# Shaping a nanobody against acetone carboxylase

A tryptophan, its broad indole ring carried on a strand between a valine and a leucine, was the most distinctive residue of this site. The target was acetone carboxylase from Actinomycetes, possibly a single domain of it, and the binder was a nanobody. All structures and binding effects were computed, and none was checked by experiment.

Target sequence: MTLFDDTSGPDELICSSKGCTAPAAHEVRWNNPKLHTPDRRKVWLACDAHEPTLRGFLDARDFYRETVSL

Starting nanobody: QVQLVESGGGLVQPGGSLRLSCAASGFAFADFDMTWVRQAPGKGPEWIADINKYGRIHRDDSTKGRFTISRDNAKNTLYLQMTSLKPEDTALYYCTAETETVDPDEDYIEYRGPGTQVTVSS

Predicted structure:
Amino acid sequence: MTLFDDTSGPDELICSSKGCTAPAAHEVRWNNPKLHTPDRRKVWLACDAHEPTLRGFLDARDFYRETVSL
Amino acid sequence: QVQLVESGGGLVQPGGSLRLSCAASGFAFADFDMTWVRQAPGKGPEWIADINKYGRIHRDDSTKGRFTISRDNAKNTLYLQMTSLKPEDTALYYCTAETETVDPDEDYIEYRGPGTQVTVSS
Repeated sequence: MTLFDDTSGPDELICSSKGCTAPAAHEVRWNNPKLHTPDRRKVWLACDAHEPTLRGFLDARDFYRETVSL
Repeated sequence: QVQLVESGGGLVQPGGSLRLSCAASGFAFADFDMTWVRQAPGKGPEWIADINKYGRIHRDDSTKGRFTISRDNAKNTLYLQMTSLKPEDTALYYCTAETETVDPDEDYIEYRGPGTQVTVSS
């Protein structure tokens, strides 16, 4: 374990929708082909209520790839 | 007049260390998700690590024990500390920035720097 391992962070498992404080239940995995390498997966966290909203935002841009339950 | 400017690259012997910097200006650096990417000659780009606006880090497994990403929001600078360098690490290293927070009414913004060359050779 390195001195600066990111596993030491606080409870960051909160829904990524602006203003939401609900615990995340899903990882919404996505990729922007203009910026990201093809194999990279960016992750936004989502509660049950906001997973469809975050997925829809990404899907409209062809960025959405998959949702994985936590 | 947005700028991302990488520095700290150069020629280094195998086993050596380098610290790369990515200096940002013209945007609210503290609100952006920052990423290091590398691209070797004749190869596609390869993601190394990212660090979000809250300091949460994700790293590629192949360099996880040797490369450490960090950011200093007061200096608008992203860093990559590289150790135990190998010839396979020879590449152009560049940073990217993108907005992280999702709001249905908020635009997604992205920037990319020109990169700094790292060459690991005897």

Numbering ran sequentially along each chain, without an antibody scheme. Each trial altered the incumbent, the best design up to that point.

## Trial 1: N52→D, K53→L, T101→I, P104→L

These substitutions ranked better than the start and became the incumbent. The starting nanobody had no reliable placement on the target. Now, in CDR3, I101 lay against target K18 and L104 against the target's helical T53 and F57. In CDR2, D52 only grazed target F4, and L53 had no lasting partner. The nonpolar CDR3 contacts plausibly helped, although no substitution was isolated.

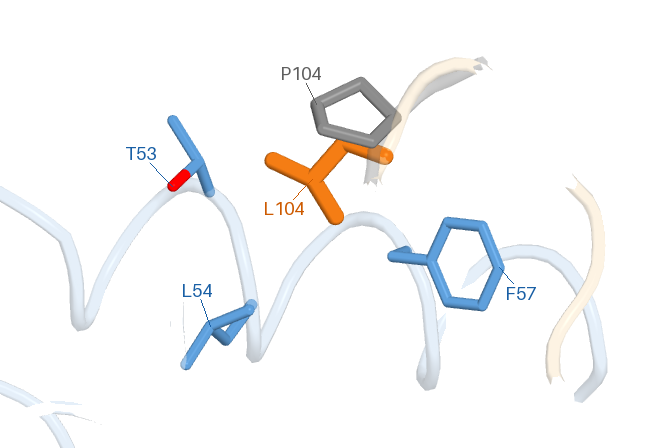
P104→L, with the old side chain gray, the new one orange, and target T53, L54 and F57 blue. In every panel, a dashed line is a polar contact in that particular model; the description keeps to bonds found in a majority of the models.

## Trial 2: D33→E, T99→R, Y108→E, E110→I

This set underperformed in silico. In CDR3, Y108 had nestled against target W30, W44 and F63 and hydrogen-bonded to N32; glutamate kept none of this. The pose shifted, with binder E33 pairing with target R40 as well as K42, and binder I110 reaching target W30 and N32. Putting a charge beside an aromatic patch may have outweighed those gains.

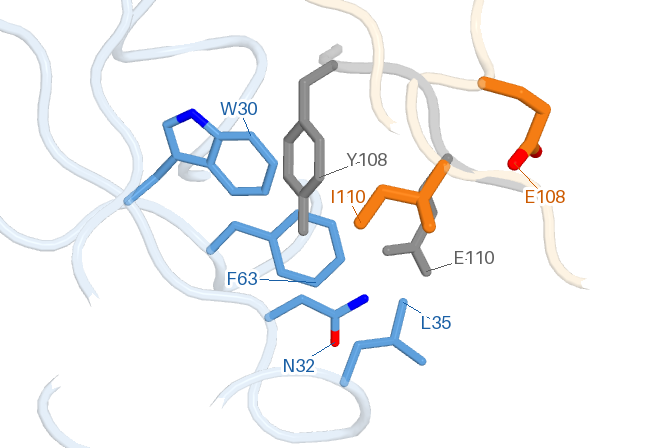
Y108→E and E110→I near target W30, N32, L35 and F63, with the old binder laid onto the new pose.

## Trial 3: I57→N

I57→N ranked about the same and was not kept. This CDR2 position lost its packing against target D6 but retained main-chain hydrogen bonds to D5 and D6. Such bonds need no particular side chain, which may explain the tolerance.

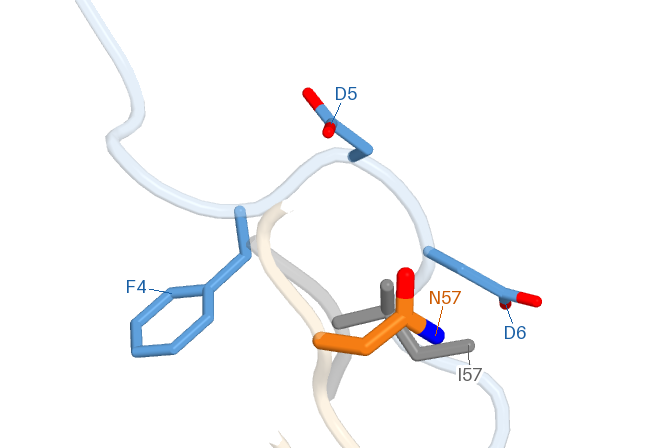
I57→N beside target F4, D5 and D6.

## Trial 4: R56→L

R56→L made the nanobody far less likely to bind, by the model. The CDR2 arginine had formed a salt bridge with target E27 and rested against F4 and T7. With leucine, no dependable pose emerged. Leucine offers hydrocarbon but neither arginine's reach nor its charge, so the lost ion pair was a likely cause.

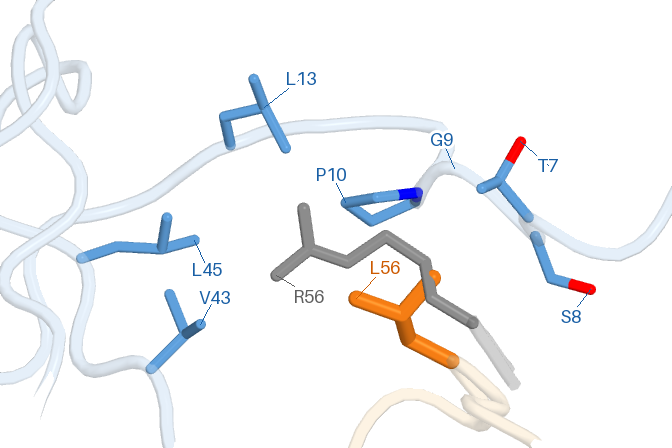
R56→L near target T7, P10, L13, V43 and L45.

## Trial 5: V102→D, D107→Y, E110→F

The combination ranked far worse, and its placement became uncertain. Binder V102 had made main-chain hydrogen bonds with target S16 and K18 while tucking against W44 and L54, a setting where aspartate would probably be costly to bury. However, the trial also replaced binder D107, paired with target R61, and binder E110, which touched target L35.

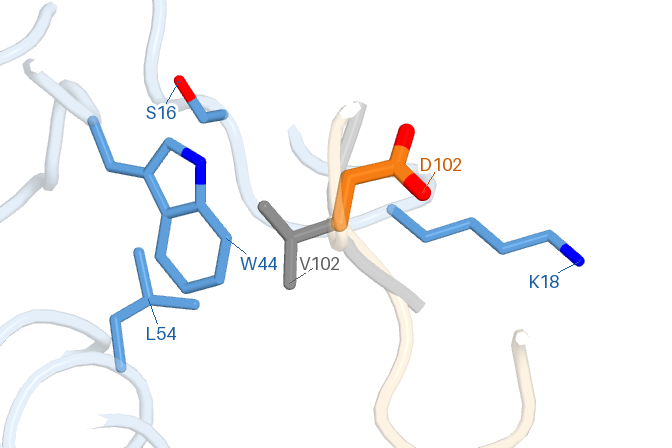
V102→D among target S16, K18, W44 and L54.

## Trial 6: D33→Q, R56→W, I57→W, Y108→F

These changes were computed to be highly unfavorable, leaving no credible pose. They removed the charges that had paired with target K42 and E27, along with the tyrosine hydroxyl near target N32. Losing binder R56 may have sufficed, given trial 4.

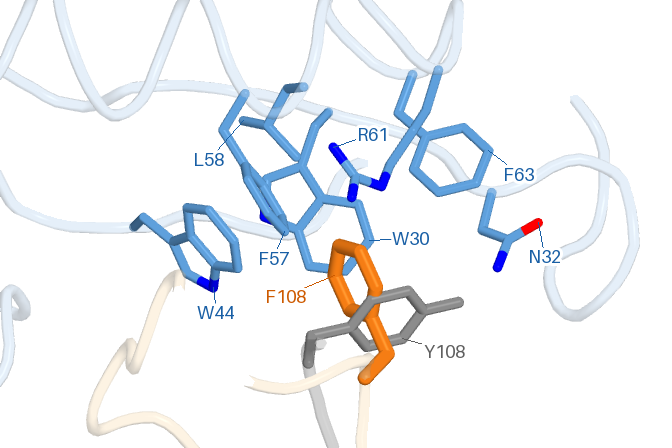
Y108→F among target W30, N32, W44, F57 and F63.

## Trial 7: A28→T, T99→S, E100→D, Y108→I

This variant outperformed the incumbent in silico and replaced it. Binder I108 gave up the hydrogen bond to target N32 but kept W30, W44 and F63 and added F57. Evidently a branched aliphatic side chain could serve this aromatic patch. Elsewhere on the binder, T28 had no stable contact, while S99 and D100 only brushed the target. Position 108 offered the likeliest explanation, though an unproven one.

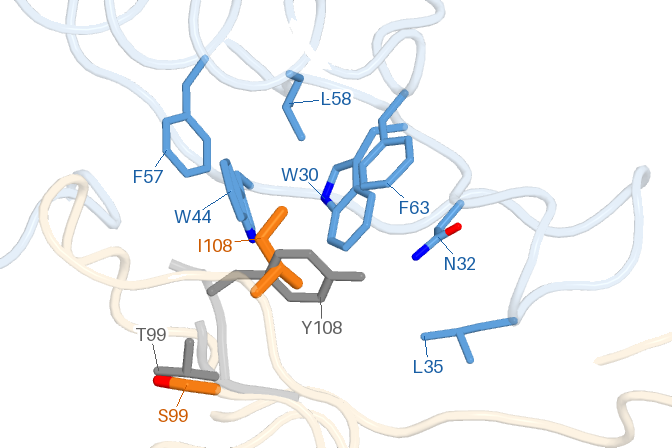
Y108→I and T99→S with target W30, W44, F57 and F63.

## Trial 8: Y54→M, D100→Q, L104→I, E110→M

Together these ranked far worse. In CDR2, Y54 had lain against target P10, L13 and L45 and hydrogen-bonded to the I14 backbone. Methionine, lacking both ring and hydroxyl, made only glancing contact. Binder positions 104 and 110 kept their partners and Q100 bonded to the backbone of target V43, so suspicion fell mainly on the missing tyrosine.

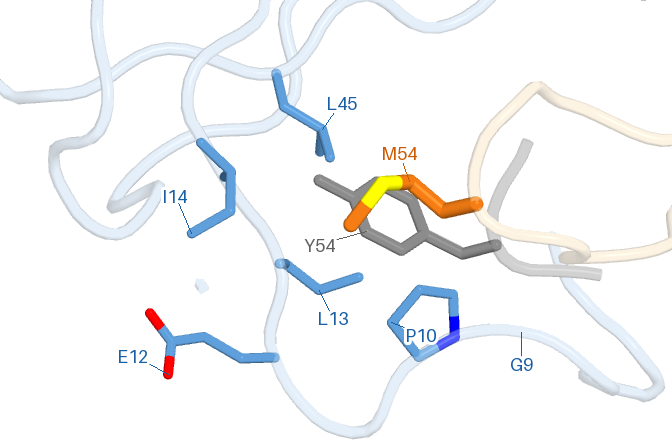
Y54→M beside target P10, E12, L13, I14 and L45.

## Trial 9: L53→R

L53→R was computed to be favorable and was carried forward. Leucine had found no consistent partner, whereas arginine hydrogen-bonded to the backbone of target I14. A long side chain tipped with hydrogen-bond donors suits an exposed carbonyl, which probably explained the gain.

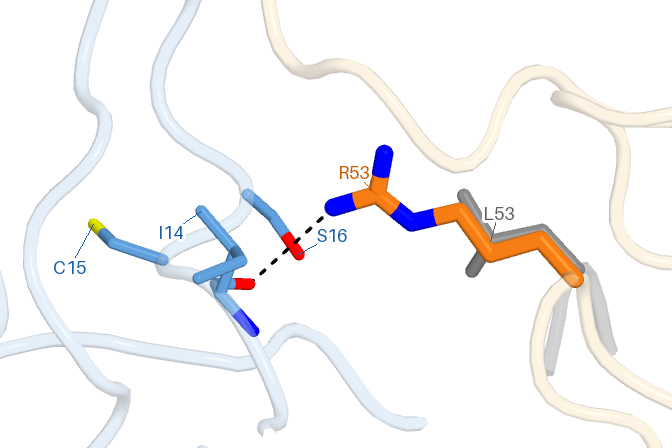
L53→R beside target I14, C15 and S16.

## Trial 10: D33→Q, D50→Y, R53→V, H58→I

This design was far less likely to bind, by the model. Binder D33 and D50 had formed salt bridges with target K42 and R40, respectively, and both vanished, as did the new bond to target I14. Binder I58 preserved histidine's contacts with target L3 and F4. The combined polar losses seemed the likely cost, despite a new bridge from binder E110 to target K42.

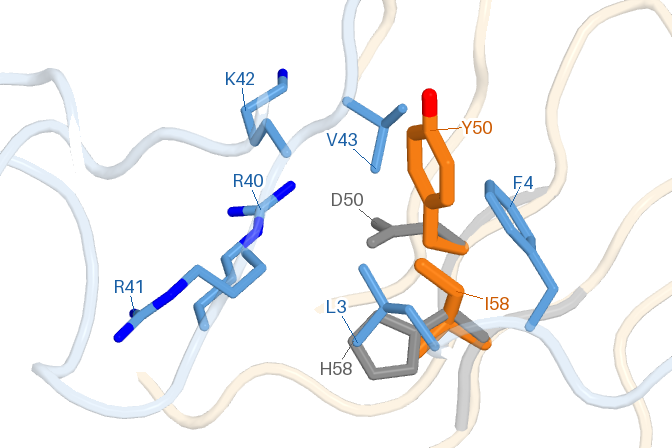
H58→I and D50→Y with target L3, F4, R40 and K42.

## Trial 11: D33→Q, Y54→L, D100→V

The trio underperformed severely in silico and could not be placed with confidence. Leucine could not reproduce tyrosine's side-chain hydrogen bond to target I14, echoing trial 8. The binder's partners for target K42 and S16 changed too, so the cause remained unresolved.

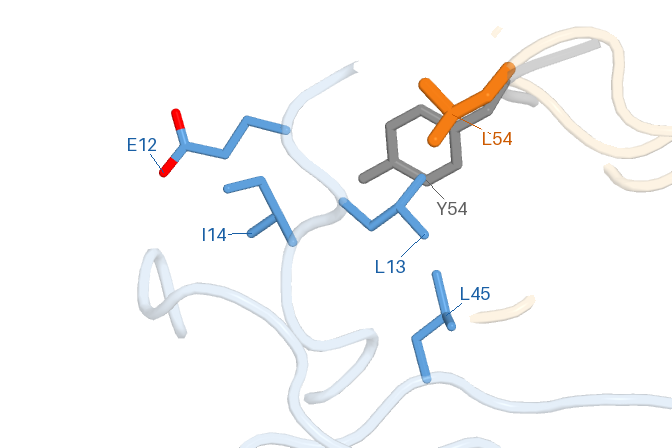
Y54→L near target E12, L13, I14 and L45, with the variant laid onto the earlier pose.

## Trial 12: D33→E, H58→I, V102→Y, D103→V

These substitutions ranked far worse, although most contacts survived. Binder Y102 kept the main-chain bonds to target S16 and K18. Binder V103 still touched that lysine but lacked aspartate's salt bridge to it. The lost charge, or crowding by tyrosine in valine's space, could have been responsible.

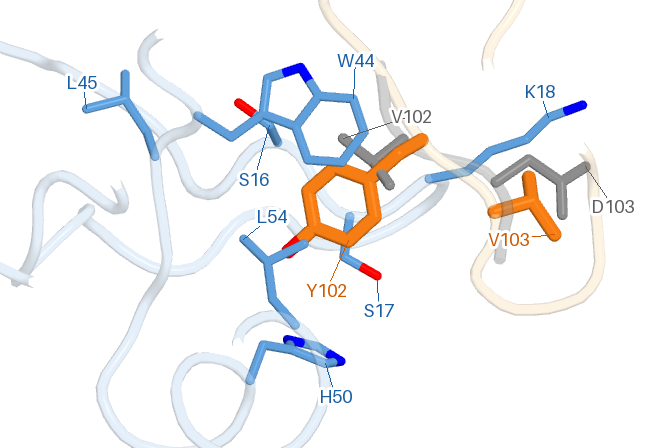
V102→Y and D103→V with target S16, S17, K18, W44 and L54.

## Trial 13: D52→V, T96→E, D100→I, I108→Y

The set was computed to be strongly unfavorable, with no trustworthy pose. Earlier incumbents had accommodated Y108, so that reversion alone seemed insufficient. Binder D52 and T96 had made little or no contact, and D100 had a backbone hydrogen bond with target S16. These contacts did not readily explain so large a drop.

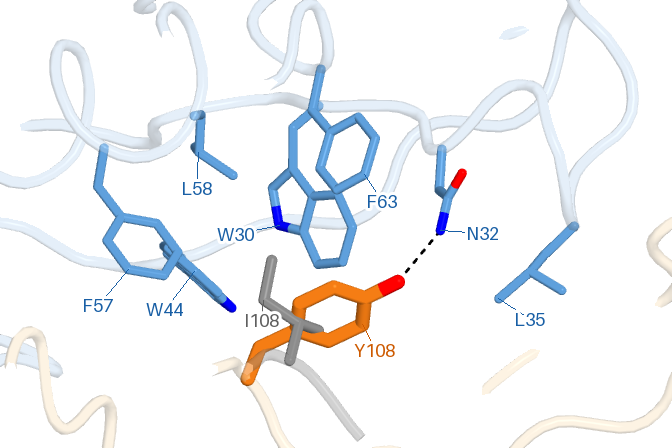
I108→Y among target W30, N32, W44, F57 and F63.

## Trial 14: E106→L

E106→L ranked far worse. Both side chains at this CDR3 position merely skimmed target F57. Other contacts rearranged, including the loss of a salt bridge from binder R59 to target D5, but offered no clear explanation. A largely exposed position may simply have suited a charged residue better.

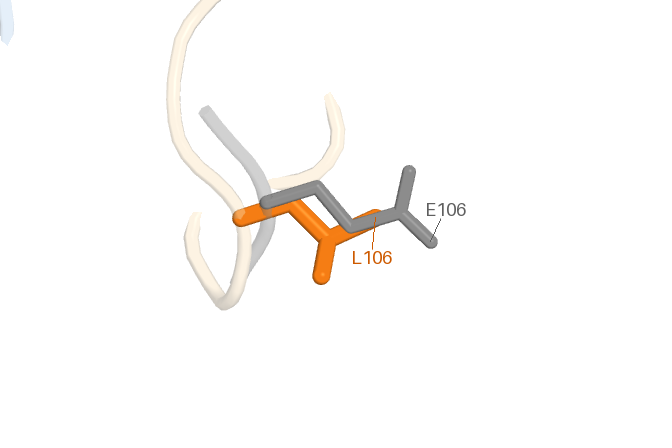
E106→L, with no target residue near enough to draw.

## Trial 15: R53→P, R56→L, V102→W, I108→A

By the model, this variant was much less likely to bind, and it found no settled position. It repeated the damaging R56→L and removed the donor to target I14. It also enlarged one nonpolar CDR3 side chain and shrank another, though their separate effects could not be read.

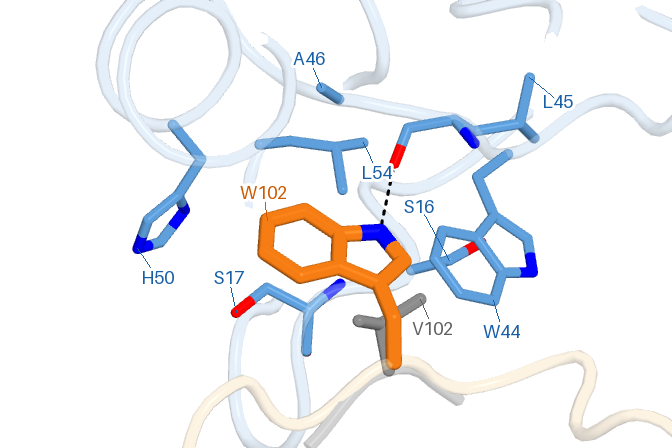
V102→W among target S16, S17, W44, H50 and L54.

## Trial 16: L104→H

L104→H underperformed in silico. Leucine had rested on target L54 and F57, while histidine touched target T53 and L54 and left F57. The more polar imidazole was probably a poorer match for this hydrophobic face of the helix.

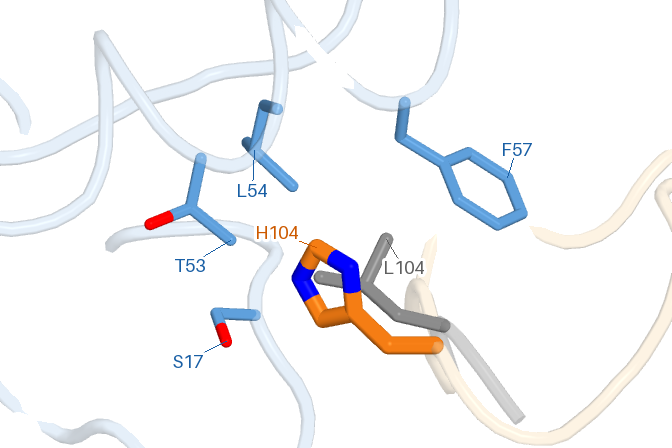
L104→H beside target S17, T53, L54 and F57.

## Trial 17: Y54→V, R56→T, I57→T, L104→I

This combination ranked far worse and yielded no reliable complex. Short, branched residues replaced binder Y54 and R56, which had both leaned on target L13 and bonded to target I14 and E27, respectively. The result agreed with earlier signs that these positions needed reach and specific polar groups.

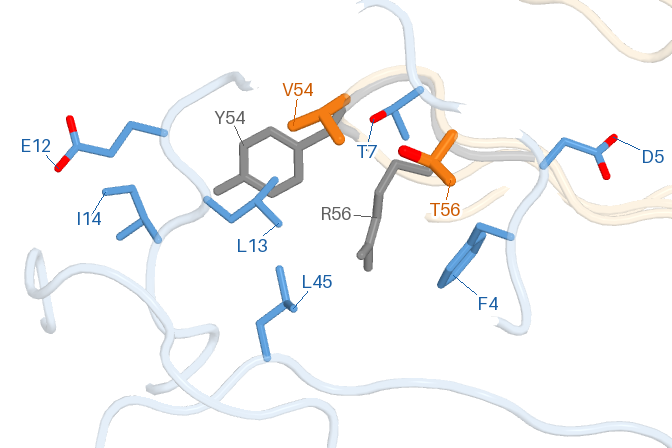
R56→T and Y54→V near target F4, T7, L13, I14 and L45, with the variant laid onto the earlier pose.

## Trial 18: D33→E, H58→L, E98→D

These changes were computed to be roughly neutral, and the incumbent stayed. Binder E33 and D98 both retained salt bridges to target K42, although position 98 lost its contact with target W30. Binder L58 met target L3 and F4 as histidine had. Preserving most interactions apparently preserved the ranking.

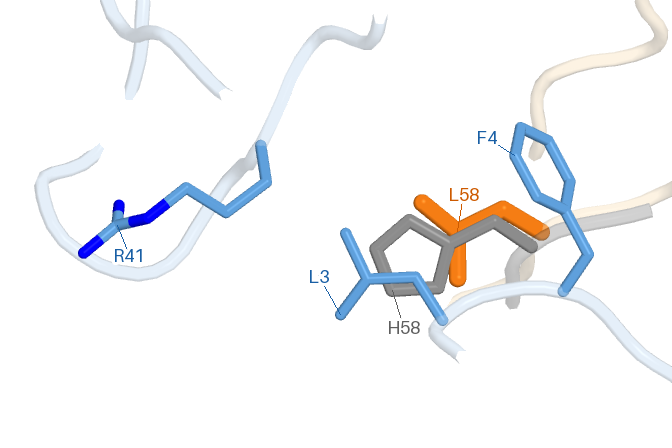
H58→L beside target L3, F4 and R41.

## Trial 19: D33→T, E98→D, D107→P

This design outperformed the incumbent in silico and took its place. In CDR1, T33 gave up the salt bridge to target K42, but binder D98 maintained its own, suggesting that one acidic partner was enough. Neither residue at binder position 107 held a steady contact, and CDR2 lost contacts with target L3, F4 and D5. Proline might have stiffened CDR3 usefully, but the contacts did not account for the improvement.

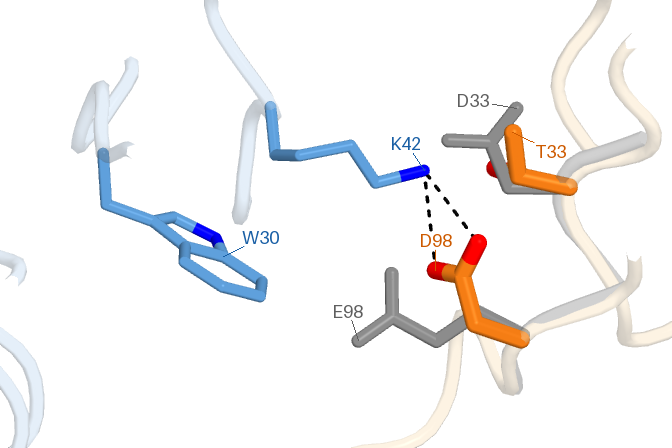
E98→D and D33→T with target W30 and K42.

## The resulting design

The design from trial 19 was the overall best, ranking far better than the start with a confidently predicted interface. It carried A28→T, D33→T, N52→D, K53→R, E98→D, T99→S, E100→D, T101→I, P104→L, D107→P and Y108→I.

Final nanobody: QVQLVESGGGLVQPGGSLRLSCAASGFTFADFTMTWVRQAPGKGPEWIADIDRYGRIHRDDSTKGRFTISRDNAKNTLYLQMTSLKPEDTALYYCTADSDIVDLDEPIIEYRGPGTQVTVSS

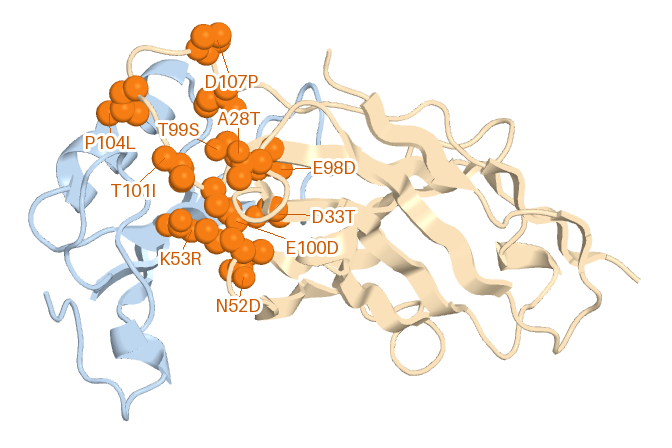
The final complex, with the target pale blue, the binder pale orange, and side chains differing from the start as orange spheres.

## What this target wanted from a binder

In CDR3, the predictions favored moderately sized aliphatic side chains: V102 against target W44 and L54, L104 on the target helix, and I108 among target W30, W44, F57 and F63. Main-chain hydrogen bonds from binder V102 to target S16 and K18 accompanied this packing.

In CDR2, they favored tyrosine at 54, covering target L13 and L45 and bonding to I14, and arginine at 56, paired with target E27. Arginine also surpassed leucine at binder position 53, although its hydrogen bond was not evident in the final model. Acidic binder residues D50, D98 and D103 met target R40, K42 and K18, respectively, though none was tested alone.

Single substitutions argued against leucine at binder positions 56 or 106 and histidine at 104. Less directly, combined substitutions argued against replacing binder Y54, putting an acid at 102 or 108, or placing a large aromatic at 102. Overall, the predictions favored compact nonpolar contacts on the target's aromatic surface, flanked by complementary charges.